Side-chain changes in a minibinder against dihydroneopterin aldolase

This site on dihydroneopterin aldolase from Alphaproteobacteria poses a problem of mixed chemistry. A helix carries nonpolar side chains among charged and polar ones, and beside it runs a strand with valines and a serine. A binder has to cover nonpolar surface while compensating any polar groups that it cuts off from water.

The target sequence: MIRKQRSIAVENLVVSASIGIYPHEHEAPQRVRLSFDAEVALPDSLSDDFSNVLSYEVFVNTARAMMLEGHFNLLETLVDELADRVFSDTRMISLRVKGEKLDVFEDAESASVTVTLSREP

The starting design, a helical minibinder of 78 residues: QSIADMSEEDRARYRALPAEVASNMDEWQDEFEAEFGRLVSSEEAFAAAREAMQYARENENYDLDEAKRVFMEFLRNQ

The two are predicted to dock like this:
């Protein structure tokens, strides 16, 4: 009588993002640190075969692709769009995405936005 | 030249190329480091990937092998 709940995560992925509203921010990318945590559905049968499970590689690949598509004005928009794209896989029950600008304040580690998505019953 | 002026085939490849480059960045970086013995930072890898995307847009050449060539050439010239 064991219940299983599975979460997958990628923590502290640093990407080079074109982000910000100021002209100099269009000319030089900034470090953004992304963290993903998702509750995922268990497959009907589980084997040692990655084709049967949702891969945490989706977080990394989606984030990297977005960084190559163009410029974002706001961290909020970047994190919202990233979360929406990742959450399109319906095997994902809930998702939390945190995005951090690492270089905003000299005396703070980061300034961040966190988005949490869940499916309505 | 805008996306609207592209053929349907070119528009499809234009939209797909960022995802294809992103999926291959780790492998391309590993290949470069093994061949040239120089570590590549994340910032350099993204710069190389951006250069490949800029090349594709400017030359209307959305071939993944060409993107890899540009990526590798950028890293060699750093």
């Amino acid at each position: 009588m064991i219940r299983k709940q599975r979460s997958i995560a990628v923590e502290n992925l640093v990407v080079s993002a074109s982000i910000g509203i100021y002209p100099h921010e269009h000319e030089a990318p900034q470090r953004v640190r992304l963290s993903f945590d998702a509750e995922v559905a268990l497959p009907d049968s589980l084997s040692d075969d990655f084709s049967n499970v949702l891969s945490y590689e989706v977080f990394v690949n989606t984030a990297r692709a977005m960084m190559l598509e163009g410029h974002f004005n706001l961290l909020e928009t970047l994190v919202d769009e990233l979360a929406d794209r990742v959450f399109s896989d319906t095997r994902m029950i809930s998702l939390r995405v945190k995005g951090e600008k690492l270089d905003v304040f000299e005396d703070a580690e980061s300034a961040s936005v966190t988005v949490t998505l869940s499916r309505e019953p | 030249q805008s996306i609207a002026d592209m053929s349907e085939e070119d528009r499809a490849r234009y939209r797909a190329l960022p995802a294809e480059v992103a999926s291959n960045m780790d492998e391309w970086q590993d290949e470069f480091e093994a061949e040239f013995g120089r570590l590549v930072s994340s910032e350099e890898a993204f710069a190389a990937a951006r250069e490949a995307m800029q090349y594709a847009r400017e030359n209307e050449n959305y071939d993944l092998d060409e993107a890899k060539r540009v990526f590798m050439e950028f890293l060699r010239n750093q």

All structures and binding outcomes described here were computed rather than measured. Each variant was made from the working design, meaning the best one so far, and compared with it.

The first variant was Phe46→Gln, in the binder's second helix, where the phenylalanine had rested against target Val15, Ser16, Arg64 and Met67. The predicted effect was positive, and the change was kept. Glutamine still lay against target Val15 and Ser16, and it added hydrogen bonds to the backbone of Val14 and Ser16. Binder Met53 gained contact with target Leu68, while binder Arg50 lost its hydrogen bonds to target Ser16. An amide can both donate and accept hydrogen bonds, which probably suited the exposed backbone of the strand.

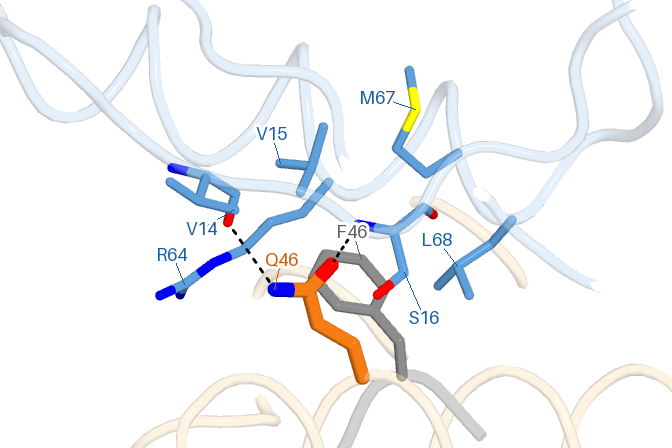
Phe46→Gln, with the old side chain in gray, the new one in orange, and target residues including Val14, Val15 and Ser16 in blue. Dashes in these pictures mark polar contacts in a single prediction; the discussion ignores those that don't recur across predictions.

Arg15→Asn/Pro18→Ala altered the binder's first helix. The arginine had no lasting contact with the target, and the proline sat against target Leu68 and Glu69. Computed binding went up, and both changes entered the working design. Asn15 met target Glu69, while Ala18 only grazed the target helix. Binder Tyr14 gained contact with target Glu69 and a hydrogen bond to the Leu68 backbone, which binder Arg57 no longer bonded. Alanine suits a helix better than proline and may have let this one settle, but neither change was tested alone.

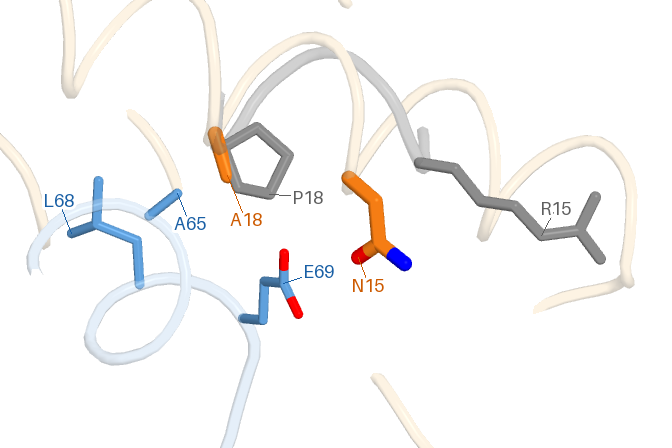
Arg15→Asn/Pro18→Ala beside target Ala65, Leu68 and Glu69.

Ala19→Trp replaced a first-helix residue that had only brushed target Ala65. This was predicted to be advantageous, and it was carried forward. The tryptophan lay against target Asn61 and Thr62, so its broad ring probably helped by covering surface that a methyl group could not reach.

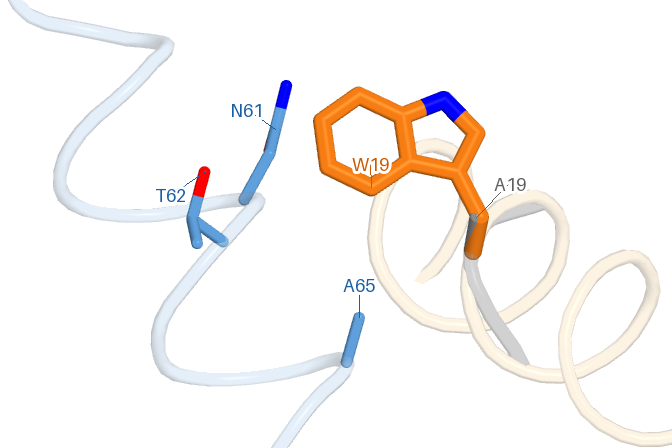
Ala19→Trp with target Asn61, Thr62 and Ala65.

One turn along, Ala22→Leu changed a residue that nestled against target Arg64 and Ala65. Computed binding went down sharply, and alanine stayed. The variant could not be placed on the target with confidence, so there were no new contacts to interpret. A plausible explanation is that leucine needed more room than the two helices left between them.

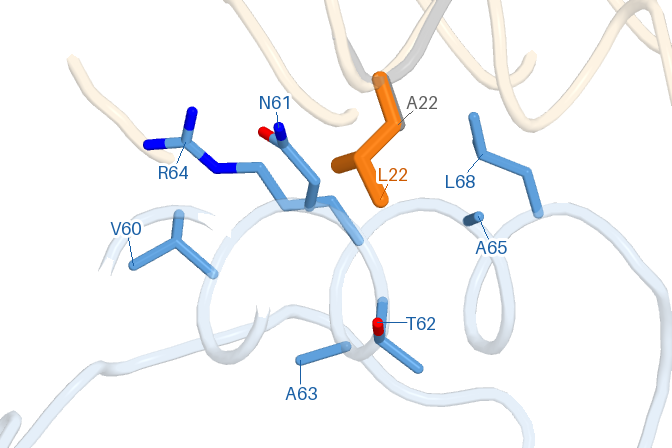
Ala22→Leu, laid onto the working design's pose, among target residues including Asn61, Arg64, Ala65 and Leu68.

In Tyr14→Phe/Met25→Leu, both in the first helix, the tyrosine had bonded to the target's Leu68 backbone and touched Glu69, and the methionine had touched target Arg64. The pair was predicted to be tolerated, with no clear gain, and was not adopted. Phe14 still met target Glu69, and Leu25 still met target Arg64. The hydrogen bond disappeared with the hydroxyl, and the level outcome suggests that it contributed little.

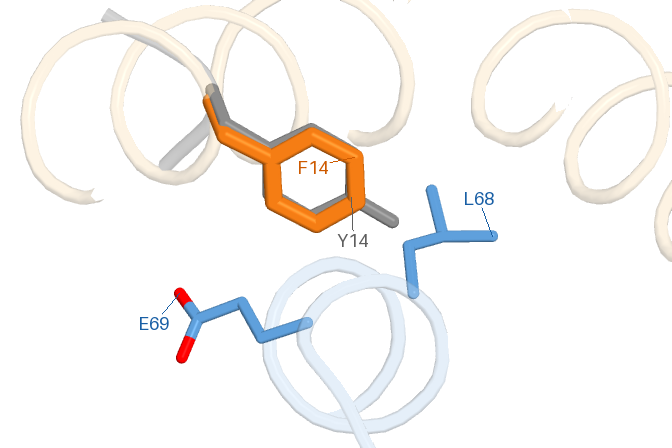
Tyr14→Phe next to target Leu68 and Glu69.

Ser23→Tyr put a ring on the first helix where serine had made glancing contact with target Asn61. The variant was less likely to bind, by the model, and was set aside. Tyrosine touched the same residue just as lightly, so the contacts did not explain the loss.

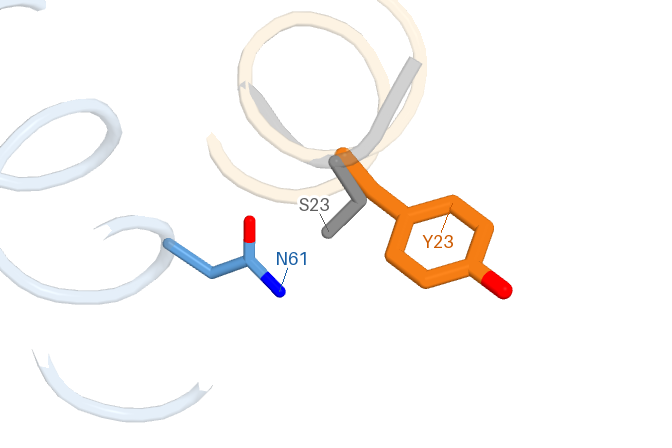
Ser23→Tyr near target Asn61.

Tyr14→Gln exchanged the tyrosine that met target Leu68 and Glu69 for a flexible amide. Computed binding stayed about level, and the working design kept tyrosine. Gln14 hydrogen-bonded to the backbone of target Glu69, and binder Arg57 recovered its bond to the backbone of target Leu68. One set of contacts seems to have substituted for another.

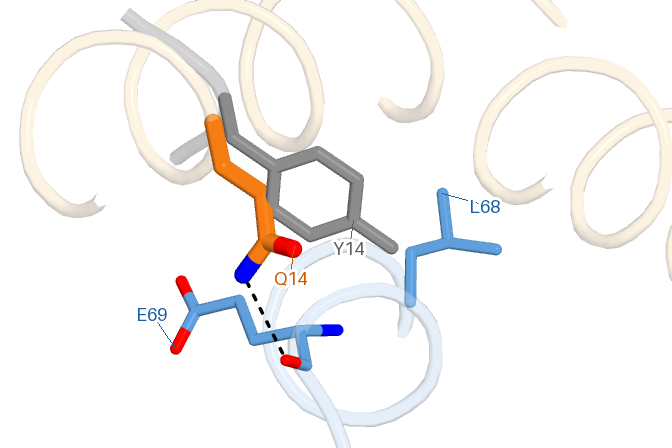
Tyr14→Gln with target Leu68 and Glu69.

Ser23→Thr/Arg50→Met involved the serine that skimmed target Asn61 and a second-helix arginine that leaned on target Pro29. The predicted effect was neutral, and neither change was kept. Thr23 made fuller contact with target Asn61, and Met50 reached both Ser16 and Pro29 of the target. Extra contact at these positions apparently brought little net benefit.

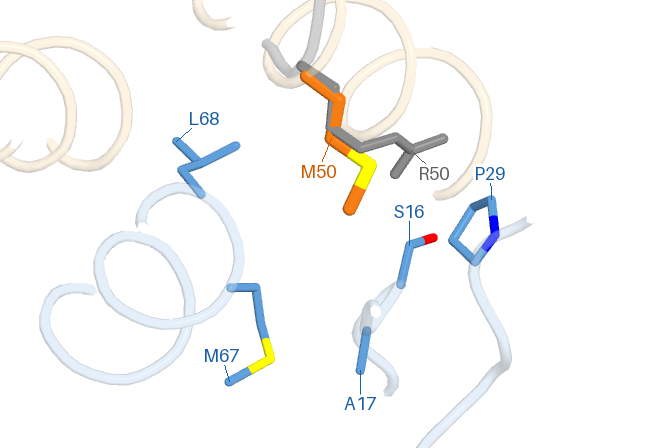
Arg50→Met among target residues including Ser16 and Pro29.

Ala18→Gln lengthened a side chain that had been just within reach of target Ala65, Leu68 and Glu69. It was computed to be strongly unfavorable and was dropped. No reliable bound arrangement emerged. The light contacts of alanine may have reflected a narrow gap, with too little space for glutamine.

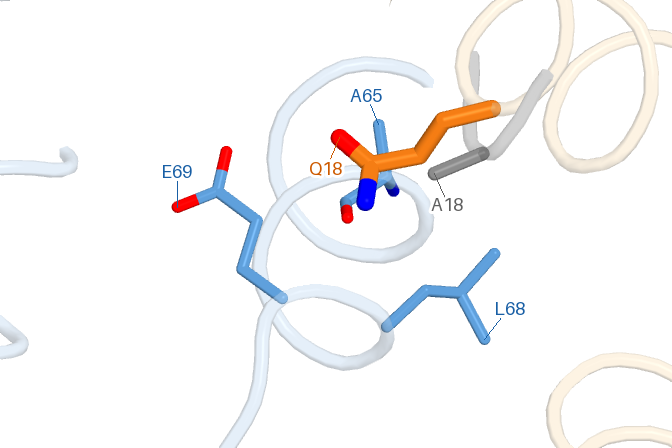
Ala18→Gln beside target Ala65, Leu68 and Glu69.

Gln46→Ile placed a branched hydrocarbon where the amide had bonded to the backbone of target Val14 and Ser16. The predicted effect was strongly negative, so glutamine remained. Isoleucine made no sustained contact, and binder Arg50 left target Pro29 for a hydrogen bond to the Ser16 backbone. Isoleucine has neither glutamine's hydrogen-bonding groups nor phenylalanine's broad ring, which probably cost this position its hold on the strand.

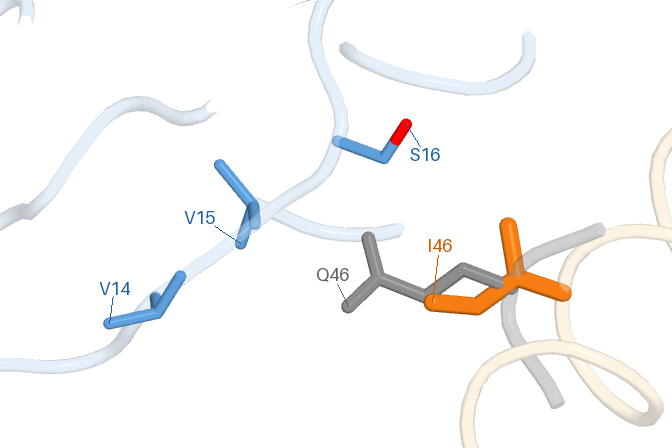
Gln46→Ile with target Val14, Val15 and Ser16.

Ile3→His changed a binder loop residue in faint contact with target Glu69 and Gly70. Computed binding was essentially unchanged, and isoleucine was retained. Histidine only grazed target Glu69, consistent with a position on the fringe of the interface.

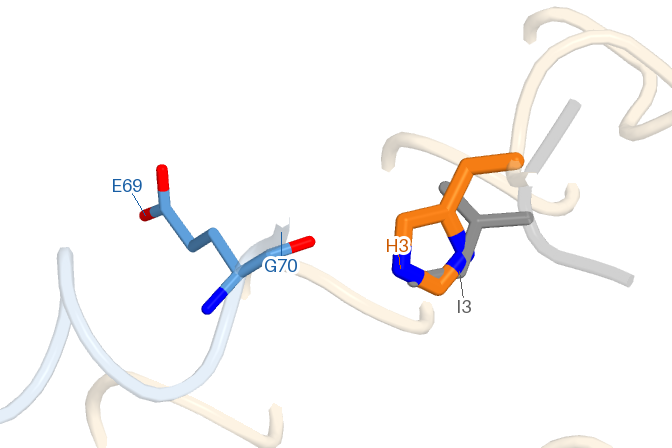
Ile3→His near target Glu69 and Gly70.

Gln46→Lys swapped the amide that lay along target Val14, Val15 and Ser16 for a charged amine. By the model, this variant was far less likely to bind, and it was discarded. Lysine kept the bond to the target's Val14 backbone but lost the bond to Ser16 and the close fit against Val15 and Ser16. Binder Arg50 also lost target Pro29. Lysine's amine can donate hydrogen bonds but cannot accept them when charged, so it likely did only part of glutamine's job.

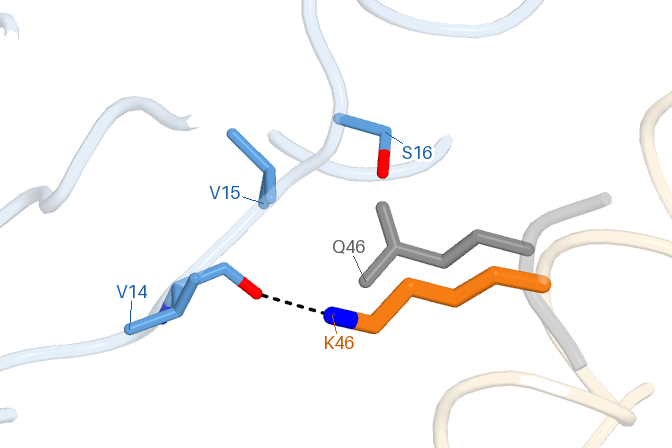
Gln46→Lys with target Val14, Val15 and Ser16.

Asn77→Ala lay in the binder's third helix, where asparagine had no persistent contact with the target. The change was predicted to be tolerated but offered no advantage, and it was not kept. Alanine stayed clear of the target too, which probably explains the indifference.

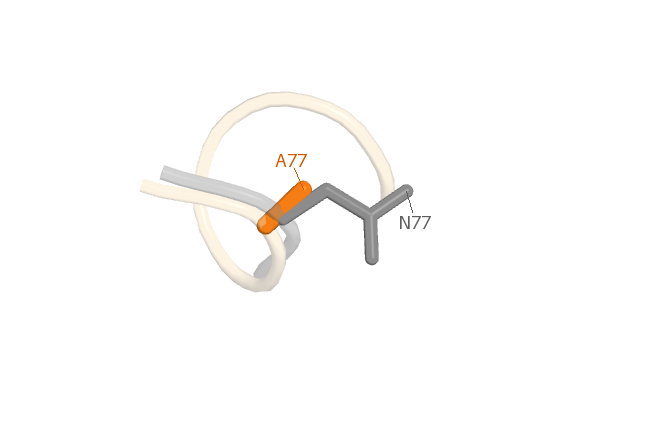
Asn77→Ala, with no target residue close enough to be drawn.

Tyr14→Phe/Ala18→Leu removed the hydroxyl that bonded to target Leu68 and enlarged the alanine that brushed target Ala65, Leu68 and Glu69. The combination was predicted to be severely damaging and was rejected. Leu18 pressed against those same residues, but Phe14 lost steady contact, binder Asn15 left target Glu69, and binder Val21 left target Leu68. Because Phe14 had been tolerated in an earlier pair, the leucine was the likelier cause.

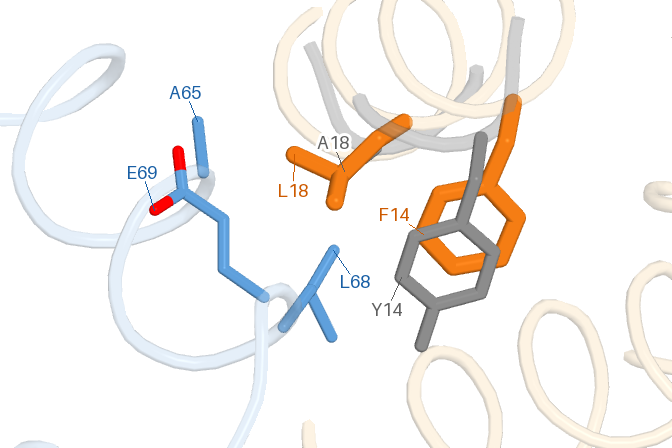
Tyr14→Phe/Ala18→Leu beside target Ala65, Leu68 and Glu69.

Arg11→Leu/Ala49→Val replaced a first-helix arginine that hydrogen-bonded to the backbone of target Glu69 and a second-helix alanine that rested on target Leu68. The pair was computed to be highly unfavorable, and neither change was kept. The variant's position on the target was too uncertain for contacts to be read. The loss of arginine's bond, crowding by valine, or both could have been responsible.

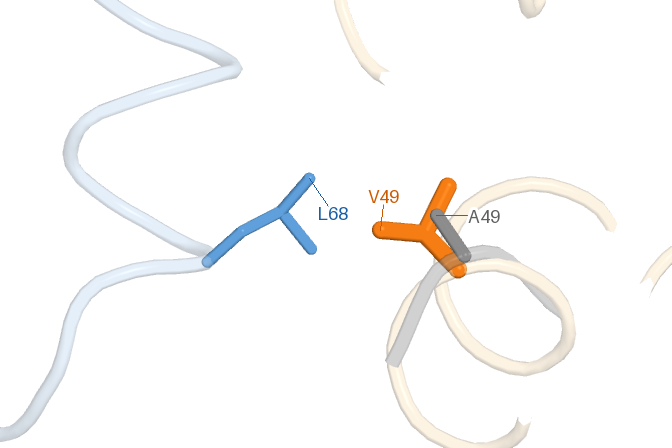
Ala49→Val, laid onto the working design's pose, next to target Leu68.

Ala22→Ile/Arg50→Glu changed the alanine against target Arg64 and Ala65 and reversed the charge of the residue beside target Pro29. Computed binding went down steeply, and the working design stood. Ile22 touched target Asn61, Arg64, Ala65 and Leu68, while Glu50 scarcely reached Leu68. The binder lost the Asp26 salt bridge to target Arg64, the Val21 contact with target Leu68 and the Gln46 bond to target Val14. Bulk at position 22 may have displaced the binder, in keeping with the leucine result there, though the glutamate could also have contributed.

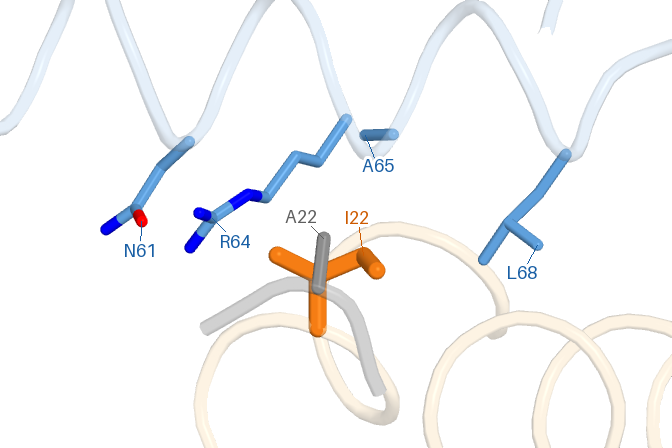
Ala22→Ile among target Asn61, Arg64, Ala65 and Leu68.

Ala18→Leu was then made alone, again replacing the methyl group that skimmed target Ala65, Leu68 and Glu69. The predicted effect was strongly negative, and alanine was retained. Leucine made closer contact with those residues, but binder Tyr14 lost its bond to target Leu68, and both Tyr14 and Asn15 came away from target Glu69. Leucine was therefore enough to cause a large predicted loss, probably by propping this part of the helix off the target.

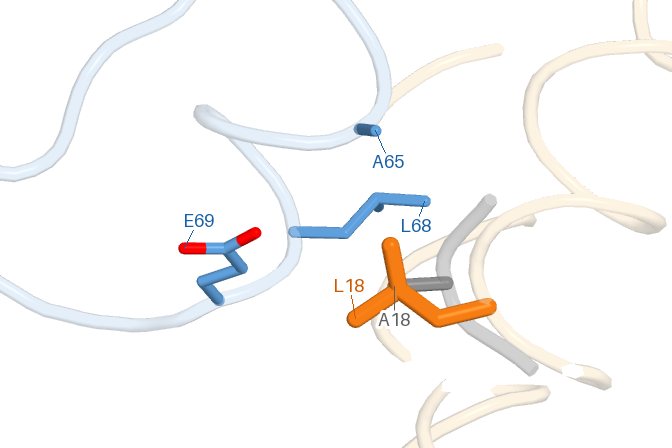
Ala18→Leu with target Ala65, Leu68 and Glu69.

Ala18→Ile put a side chain that branches nearer the backbone in place of the same alanine, lightly touching target Ala65, Leu68 and Glu69. It was predicted to be damaging, though less so than leucine, and was not adopted. Isoleucine sat against those residues, and binder Tyr14 and Asn15 lost the same contacts as before. Added bulk again seems to have gained local contact at its neighbors' expense, although the contacts did not explain the smaller penalty.

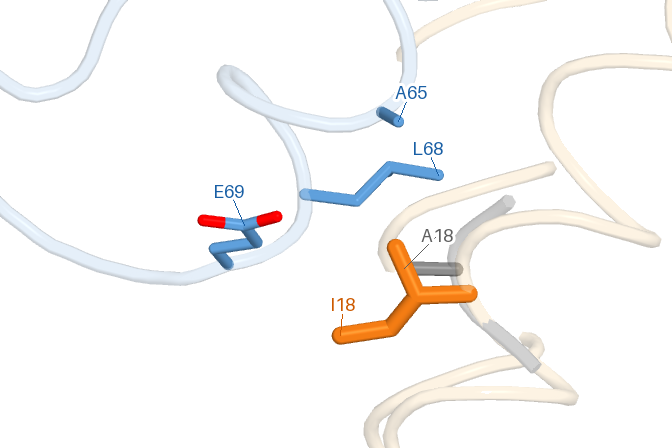
Ala18→Ile beside target Ala65, Leu68 and Glu69.

The best design overall was the working design carrying Arg15→Asn/Pro18→Ala/Ala19→Trp/Phe46→Gln. By the model, it was far more likely to bind than the starting design, and its interface was predicted with confidence.

Its sequence: QSIADMSEEDRARYNALAWEVASNMDEWQDEFEAEFGRLVSSEEAQAAAREAMQYARENENYDLDEAKRVFMEFLRNQ

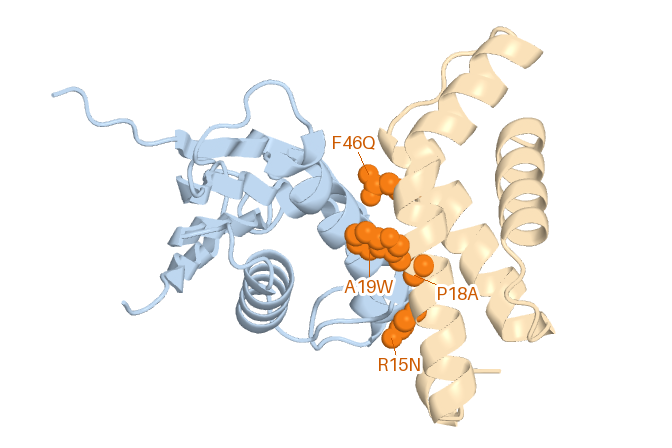
The whole final complex, with the target in pale blue, the binder in pale orange, and the side chains that differ from the start as orange spheres.

The predictions favor a binder that lays one helix closely along the target helix and reaches the neighboring strand with a second. At binder position 46 they favor glutamine, whose amide bonded to the backbone of target Val14 and Ser16, over phenylalanine, isoleucine or lysine. At position 19 they favor tryptophan's broad ring over target Asn61 and Thr62. Positions 18 and 22 appear to need a side chain as small as alanine. Around these, binder Val21, Ala49 and Met53 covered target Leu68, binder Met25 and the salt-bridging Asp26 met target Arg64, and binder Arg11, Tyr14 and Asn15 gathered at target Glu69, though most of those residues were never changed alone.

The predictions leave some freedom at binder positions 3, 14 and 77, and they tolerated Leu25, Thr23 and Met50 within paired changes. They argue against bulk at 18 or 22, tyrosine at 23, the Arg11→Leu/Ala49→Val pair and giving up the amide at 46. On this target, they favor a larger side chain only where it covers new surface without displacing the contacts around it.